# Editing a nanobody against a bacterial dienelactone hydrolase domain-containing protein

Target sequence: MSAVDYTVDGQTYEGYFLAPEGKTNLPVVAIAHAWGGLGDNEIQKAGRVVNELGYAAFAMDVYGKGKRGTTVEENQALMNPLVGNRAELQKRLAGGLAAAKAQPGVDASKAAAIGFCFGGLCVLDMARAGMDLLGVASFHGLFNPADNIPSPKISTKVLIEHGWLDPMAPPADVLAIAKEMSDAGADWQMHAHGQSYHAFTTLGANNMDMGTVYNADADRRSFASLKLFLEELF

Starting nanobody (VHH) sequence: QVQLVESGGGLVRPGGSLRLSCAASGSITRGYIVGWYRQAPGKQRELVARIIGRENTIYADSVKGRFTISRDNAKNAVYLQMNSLKPEDTAVYYCNAEHLLRPGEEYWGQGTQVTVSS

Predicted complex (target, then binder):
Amino acid sequence: MSAVDYTVDGQTYEGYFLAPEGKTNLPVVAIAHAWGGLGDNEIQKAGRVVNELGYAAFAMDVYGKGKRGTTVEENQALMNPLVGNRAELQKRLAGGLAAAKAQPGVDASKAAAIGFCFGGLCVLDMARAGMDLLGVASFHGLFNPADNIPSPKISTKVLIEHGWLDPMAPPADVLAIAKEMSDAGADWQMHAHGQSYHAFTTLGANNMDMGTVYNADADRRSFASLKLFLEELF
Amino acid sequence: QVQLVESGGGLVRPGGSLRLSCAASGSITRGYIVGWYRQAPGKQRELVARIIGRENTIYADSVKGRFTISRDNAKNAVYLQMNSLKPEDTAVYYCNAEHLLRPGEEYWGQGTQVTVSS
């Protein structure tokens, strides 16, 4: 695992790169973090991509080097300005994707992105913005449309792993994202996990009061779906 | 669309108690921070108490130990139990709901008057 500094508009970001040893022409999976910033959960997801699927992984830093939150207030202060300025968010994501493609042993023509919570919104925005990647997968993500791209055209393949009981994405939001993806012409699919909440892939999530709860079955099932999805892309 | 309606305000003697209720017309389930603010005449609106989920609470220093916020998701309601009331607690009390992950999704009630006076 290697820390990777990269620059977007003069600001420094610090991502992490993991890859199978001694391999070249690797597909790369960029990873967008949850609302607290790039941390141990994203590193764990990168490890699964490398060790279980055999692809390279690049954990992107959407907030900037050293910017992390540990409270609701801190996380909102980091996330909300980007959710409120989708052009800035998309610029940072394009920079992260470029950094992922530039890593040793990576085949830049074989890139995908996955994201968790806030990161789910991030990767949907990468698809909405027409970034150069083969597919995106959103896990327990936010579905808010990008106000700067009101009628997207999407050629990127889309996988949505949704917790049906997720209070952060109620059924109306689920219907809205399905309509948006269809209107955009996307090849999209959604897997809804009927007993899962928000953060169902996040190890240690156990806060029923907030509706952020790990579910081992949904974590396993959603990752199996991701494996098949990526095999078709690469 | 969520509408919030406060009730339970009134006139009370110092040392007395009141229970404020906030009823929501739409769901304010998990995913919202809910709370009580107050505004005395000529003053800025200030936080009194807030709750995330059912048990994660924050109180203003001036009300700690005297006020208790609670939430009943089945009734779609938020409560403020106010004990040991003081004249300086006199204000209009407002219910508020703010979404954790959707910026700008915030609702306010119209307020209920609490007057603490001999």
């Amino acid at each position: 695992m290697s820390a990777v500094d990269y620059t977007v508009d003069g600001q420094t970001y610090e991502g992490y790169f993991l890859a199978p040893e001694g391999k070249t022409n690797l597909p790369v999976v960029a990873i967008a973090h949850a609302w607290g910033g790039l941390g141990d959960n994203e590193i764990q997801k990168a490890g699964r991509v490398v060790n279980e699927l055999g692809y390279a992984a690049f954990a992107m830093d959407v907030y900037g080097k050293g910017k992390r939150g540990t409270t609701v207030e801190e996380n909102q202060a980091l996330m909300n300005p980007l959710v409120g300025n989708r052009a800035e968010l998309q610029k940072r994501l394009a920079g992260g994707l470029a950094a992922a493609k530039a890593q040793p042993g990576v085949d830049a023509s074989k890139a995908a992105a996955i994201g968790f919570c806030f990161g789910g919104l991030c990767v949907l925005d990468m698809a909405r913005a027409g970034m150069d990647l083969l597919g995106v997968a959103s896990f327990h993500g936010l579905f808010n449309p990008a106000d700067n791209i009101p009628s997207p055209k999407i050629s990127t393949k889309v996988l949505i792993e949704h917790g049906w009981l997720d209070p952060m994405a109620p059924p109306a939001d689920v219907l809205a994202i399905a309509k948006e993806m269809s209107d955009a012409g996307a090849d999209w699919q959604m897997h809804a996990h009927g007993q899962s909440y928000h953060a169902f892939t996040t190890l240690g999530a156990n806060n029923m009061d907030m509706g952020t709860v790990y579910n081992a079955d949904a974590d396993r099932r959603s990752f199996a779906s991701l494996k098949l999805f990526l095999e078709e892309l690469f | 669309q969520v509408q919030l309606v406060e009730s339970g305000g009134g006139l009370v003697r110092p040392g007395g108690s009141l229970r404020l209720s906030c009823a929501a017309s739409g769901s304010i389930t998990r995913g919202y921070i809910v709370g009580w603010y107050r505004q005395a005449p000529g003053k800025q609106r200030e936080l009194v108490a807030r709750i995330i989920g059912r048990e994660n609470t924050i109180y203003a220093d001036s009300v700690k130990g005297r006020f208790t916020i609670s939430r009943d998701n089945a009734k779609n309601a938020v409560y403020l139990q106010m004990n040991s009331l003081k004249p300086e607690d006199t204000a209009v009390y407002y219910c508020n709901a703010e979404h954790l992950l959707r910026p700008g999704e915030e609702y306010w009630g119209q307020g209920t008057q609490v007057t603490v006076s001999s």

The site on this dienelactone hydrolase domain-containing protein combined a largely hydrophobic patch, including W35, M79, L142, M168 and M210, with the acidic residues E73, D173 and D209. The nanobody met it with all three binding loops, CDR1, CDR2 and CDR3. Residues are numbered sequentially along each chain, not by an antibody scheme.

None of these binders was made or assayed; every structure and outcome was computed.

## Design 1: R30→F and P103→Q

The nanobody's R30, in CDR1, lay against target P167, M208, D209 and M210 and hydrogen-bonded to the M208 backbone. Its P103, in CDR3, rested on target N80 and V83. All told, the variant with R30→F and P103→Q was predicted to bind more weakly than the start.

No reliable model of the complex emerged, so contacts could not explain the loss, and neither edit could be blamed alone. Both were dropped.

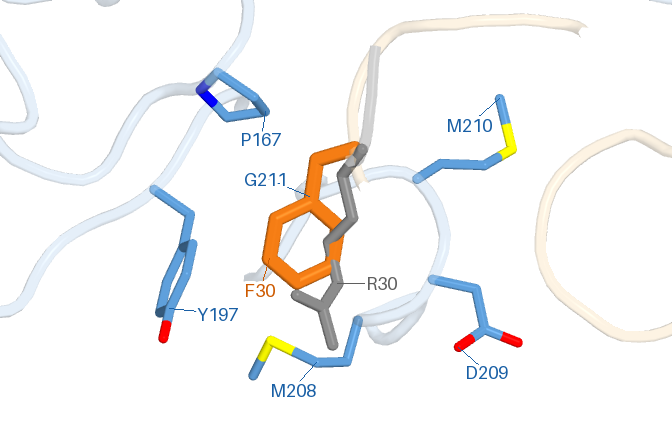
R30→F is shown with the old side chain gray, the new one orange and target residues, including P167, M208, D209 and M210, blue. Only one of the repeated predictions is pictured each time, with dashes for its possible hydrogen bonds; the discussion ignores those that don't recur across predictions.

## Design 2: I58→K

I58, in CDR2, only grazed target E73. Under I58→K, the modelled interface became stronger, making this the best design so far.

The lysine also only grazed E73, although a positive charge near that acid may have been favorable. Elsewhere, binder E98 gained a hydrogen bond to target Q76, and binder L100 reached target M168.

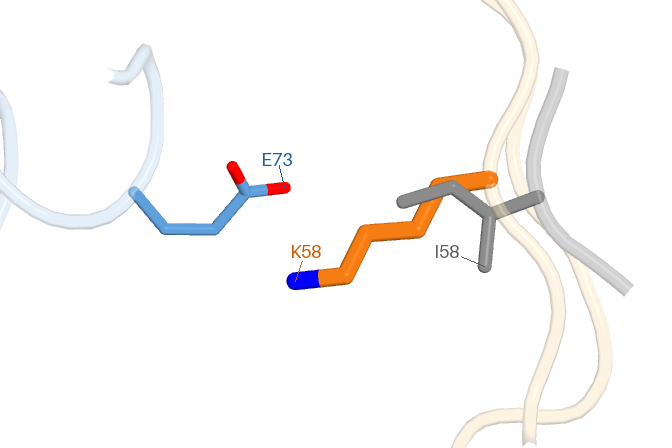
I58→K is shown with target E73.

## Design 3: E105→D

E105, in CDR3, had no lasting contact with the target. When E105→D shortened its side chain, predicted binding was essentially unaffected.

The aspartate made no lasting contact either, which probably explained the tolerance, although binder L100 lost its contact with target M168. The edit was not kept.

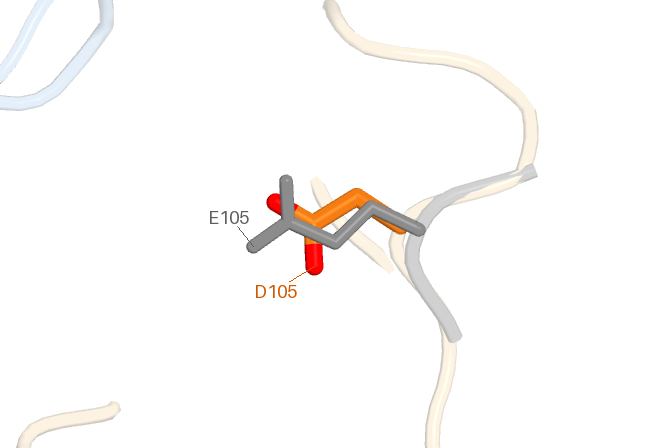
E105→D is shown with no target residue close enough to draw.

## Design 4: G31→P and L101→M

G31, in CDR1, brushed target P167, M168 and M210, while L101, in CDR3, sat among target W35, M79, L142, M168 and H198. Overall, the variant with G31→P and L101→M was predicted to bind more strongly than design 2, and both edits were carried forward.

P31 settled against target P167 and M168, and M101 exchanged target H198 for C117. Binder R30 no longer leaned on target M208, nor binder H99 on target M168. Proline may have stiffened CDR1 while adding nonpolar surface, and flexible methionine may have fitted the hydrophobic patch better, but their contributions could not be separated.

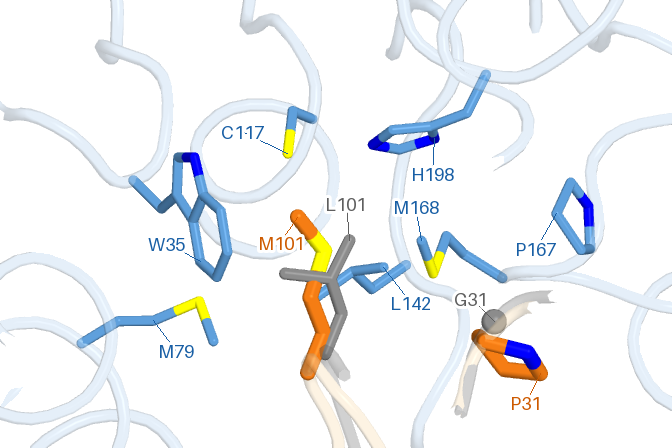
G31→P and L101→M are shown with target W35, M79, C117, L142, P167, M168 and H198.

## Design 5: M101→Y

The binder's M101 nestled among target W35, M79, C117, L142 and M168. Under M101→Y, the computed interface became weaker than in design 4.

Tyrosine retained all those neighbors except C117. Its rigid ring and polar hydroxyl probably suited this nonpolar space less well than a pliable chain did, and methionine stayed.

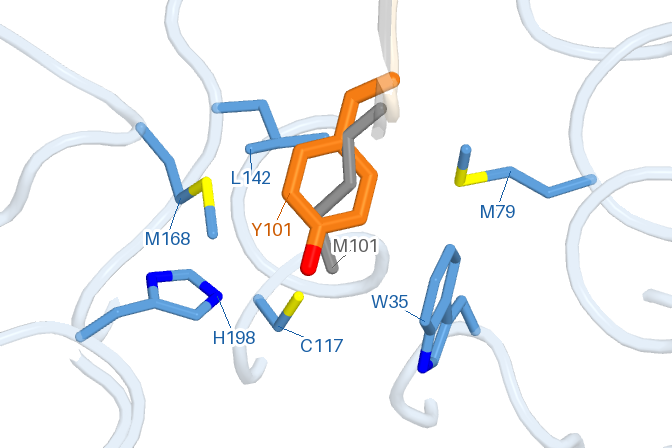
M101→Y is shown with target W35, M79, C117, L142, M168 and H198.

## Design 6: R102→K

R102, in CDR3, formed a salt bridge with target D173. As for R102→K, predicted binding was about the same.

Lysine preserved the bridge and also lay against target N144, suggesting that either positive side chain could serve. The best design so far kept arginine.

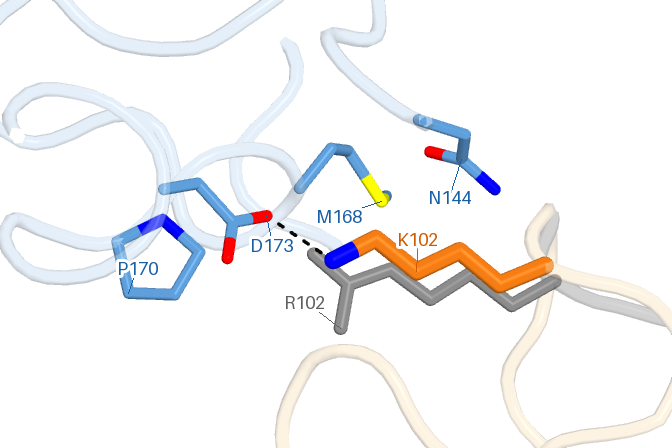
R102→K is shown with target N144, M168, P170 and D173.

## Design 7: R54→P

R54, in CDR2, met target D209 through a backbone hydrogen bond and a salt bridge. On balance, the R54→P variant was predicted to bind much like design 4.

Proline, which has neither a charge nor a backbone NH, lost both interactions and merely skimmed D209. They may have been worth little, as often happens when water competes for polar groups. The edit was left behind.

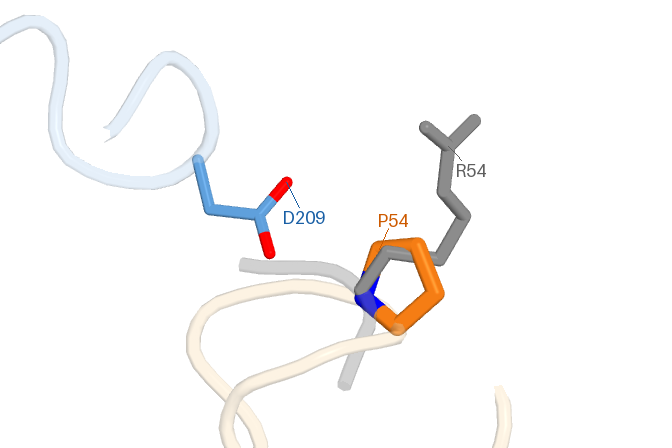
R54→P is shown with target D209.

## Design 8: L100→Y and M101→Y

In CDR3, L100 touched target W35 and M168 and hydrogen-bonded through its backbone to Q76, while M101 contacted target W35, M79, C117, L142 and M168. Under L100→Y and M101→Y, the modelled interface became weaker, and neither edit was kept.

Y100 held the Q76 bond and touched target M168 and M210, but lost W35. Y101 retained all of methionine's partners and added target H198, so touching more residues did not guarantee a better fit. Because M101→Y had been unfavorable alone, the effect of L100→Y remained uncertain.

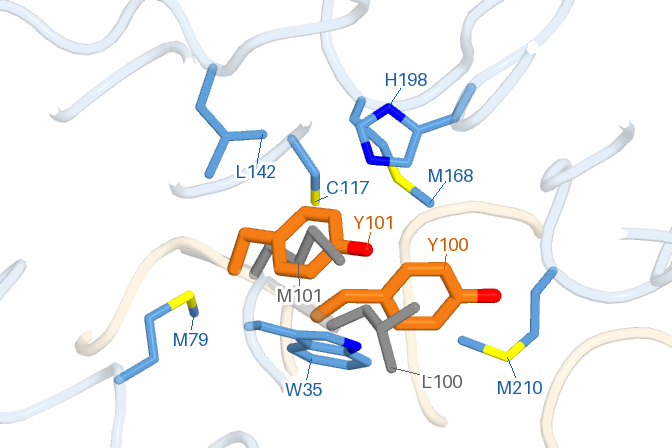
L100→Y and M101→Y are shown with target W35, M79, C117, L142, M168, H198 and M210.

## Design 9: R30→L

R30, in CDR1, lay along target P167, D209 and M210 and still hydrogen-bonded to the M208 backbone. With R30→L, predicted binding improved over design 4, and this became the best design so far.

Leucine gave up the hydrogen bond and touched only P167 and M210, nonpolar partners that plausibly suited a compact hydrophobic side chain. Changes in CDR2 may also have helped: N56 came against target D209 and formed a backbone hydrogen bond with it, and K58 settled against target E73.

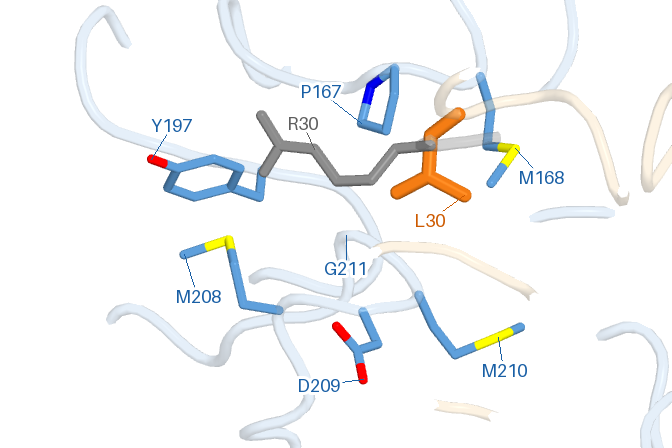
R30→L is shown with target residues including P167, M208, D209 and M210.

## Design 10: L30→Y

The binder's L30 rested on target P167 and M210. All told, the L30→Y variant was expected to bind more weakly than design 9.

Tyrosine added target M168, but the CDR2 contacts gained in design 9 disappeared. The larger ring may have shifted how the nanobody sat, at a cost to another loop. Leucine was retained.

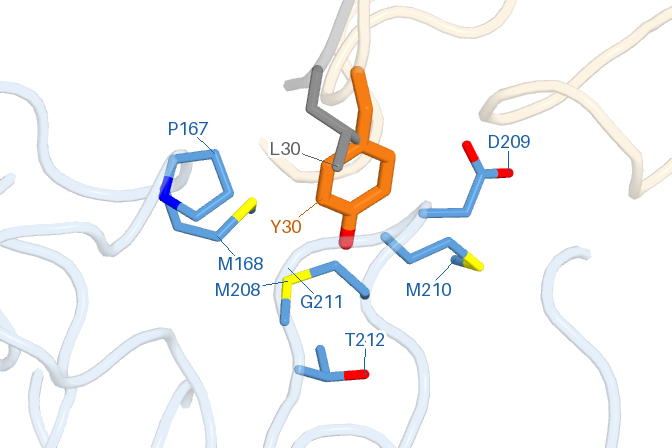
L30→Y is shown with target residues including P167, M168, D209 and M210.

## Design 11: I52→H

I52, in CDR2, pressed against target V72 and M210. Under I52→H, the predicted interface became far weaker, and the edit was discarded.

Histidine touched the same residues, but binder N56 lost its hold on target D209, and binder K58 lost a salt bridge with target E73. A flat, polar ring was probably a poor substitute for a branched hydrocarbon here and unsettled the surrounding loop.

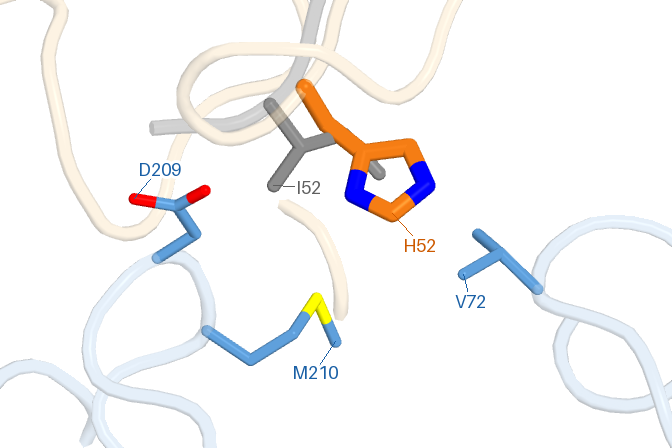
I52→H is shown with target V72, D209 and M210.

## Design 12: R54→H

In the best design so far, binder R54 contacted target D209 only through a backbone hydrogen bond. In the case of R54→H, computed binding was essentially unaffected.

Histidine made the same bond. Together with the proline result, this suggested that the side chain at position 54 mattered little. Arginine stayed.

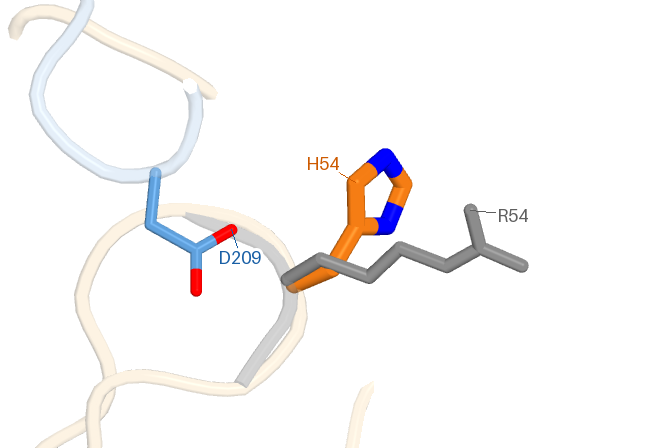
R54→H is shown with target D209.

## Design 13: K58→R and L100→D

K58, in CDR2, lay against target E73 and formed a salt bridge with it. L100, in CDR3, contacted target W35, M168 and M210, with its backbone bonded to Q76. Taken as a whole, the variant with K58→R and L100→D was predicted to bind far more weakly, and both edits were dropped.

The nanobody could not be placed reliably, leaving no contacts to inspect. Putting aspartate's charge against hydrophobic residues seemed a likelier cause than exchanging positive side chains, but neither edit was tried alone.

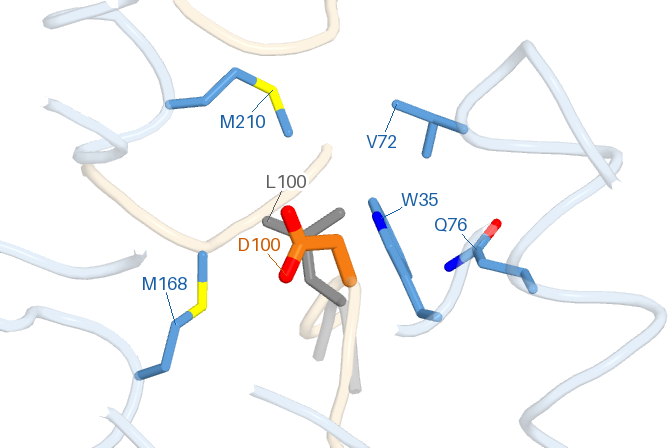
L100→D is shown with target W35, V72, Q76, M168 and M210.

## Design 14: E55→R

E55, in CDR2, made a backbone hydrogen bond to target D209. Under E55→R, the modelled interface became neither clearly stronger nor clearly weaker.

Arginine kept that bond, so the charge reversal was probably tolerated because the contact ran through the main chain. The edit was not carried forward.

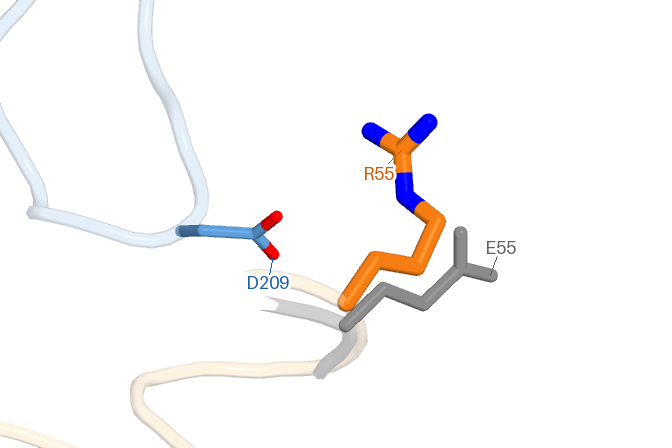
E55→R is shown with target D209.

## The final design and what the target favors

Design 9 was the best overall. It carried R30→L, G31→P, I58→K and L101→M, and was predicted to bind far better than the start, with a confidently modelled interface.

Final sequence: QVQLVESGGGLVRPGGSLRLSCAASGSITLPYIVGWYRQAPGKQRELVARIIGRENTKYADSVKGRFTISRDNAKNAVYLQMNSLKPEDTAVYYCNAEHLMRPGEEYWGQGTQVTVSS

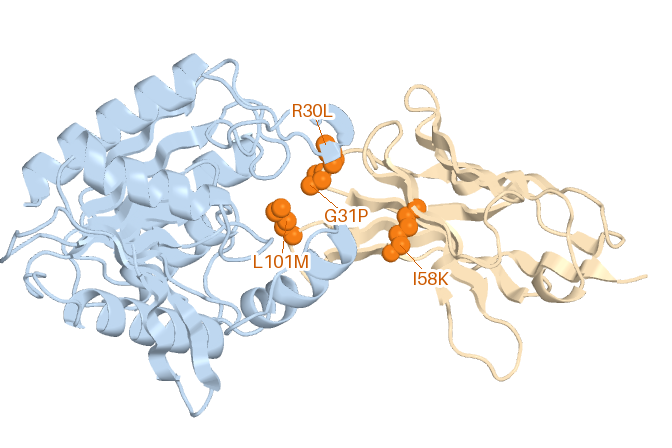
The whole final complex is shown with the target pale blue, the binder pale orange and the side chains that differ from the start as orange spheres.

The predictions favored nonpolar, nonaromatic side chains against the target's hydrophobic surface. On the binder, that meant L30 against target P167 and M210, I52 against V72 and M210, and L100 and M101 around W35 and M168. Binder P31, favored jointly with M101, also met target M168, while binder P103 covered target N80 and V83.

Around these contacts, the favored design placed positive side chains opposite acids, with binder R50 and K58 at target E73 and either arginine or lysine at binder position 102 facing target D173. Binder E98 hydrogen-bonded to target Q76. Binder residues 54 to 56 reached target D209 through backbone hydrogen bonds, and positions 54, 55 and 105 tolerated the substitutions tried without benefiting from them.

The predictions argued against tyrosine at binder positions 30 and 101, strongly against histidine at 52 and, less certainly because it came in a paired edit, against a negative charge at 100.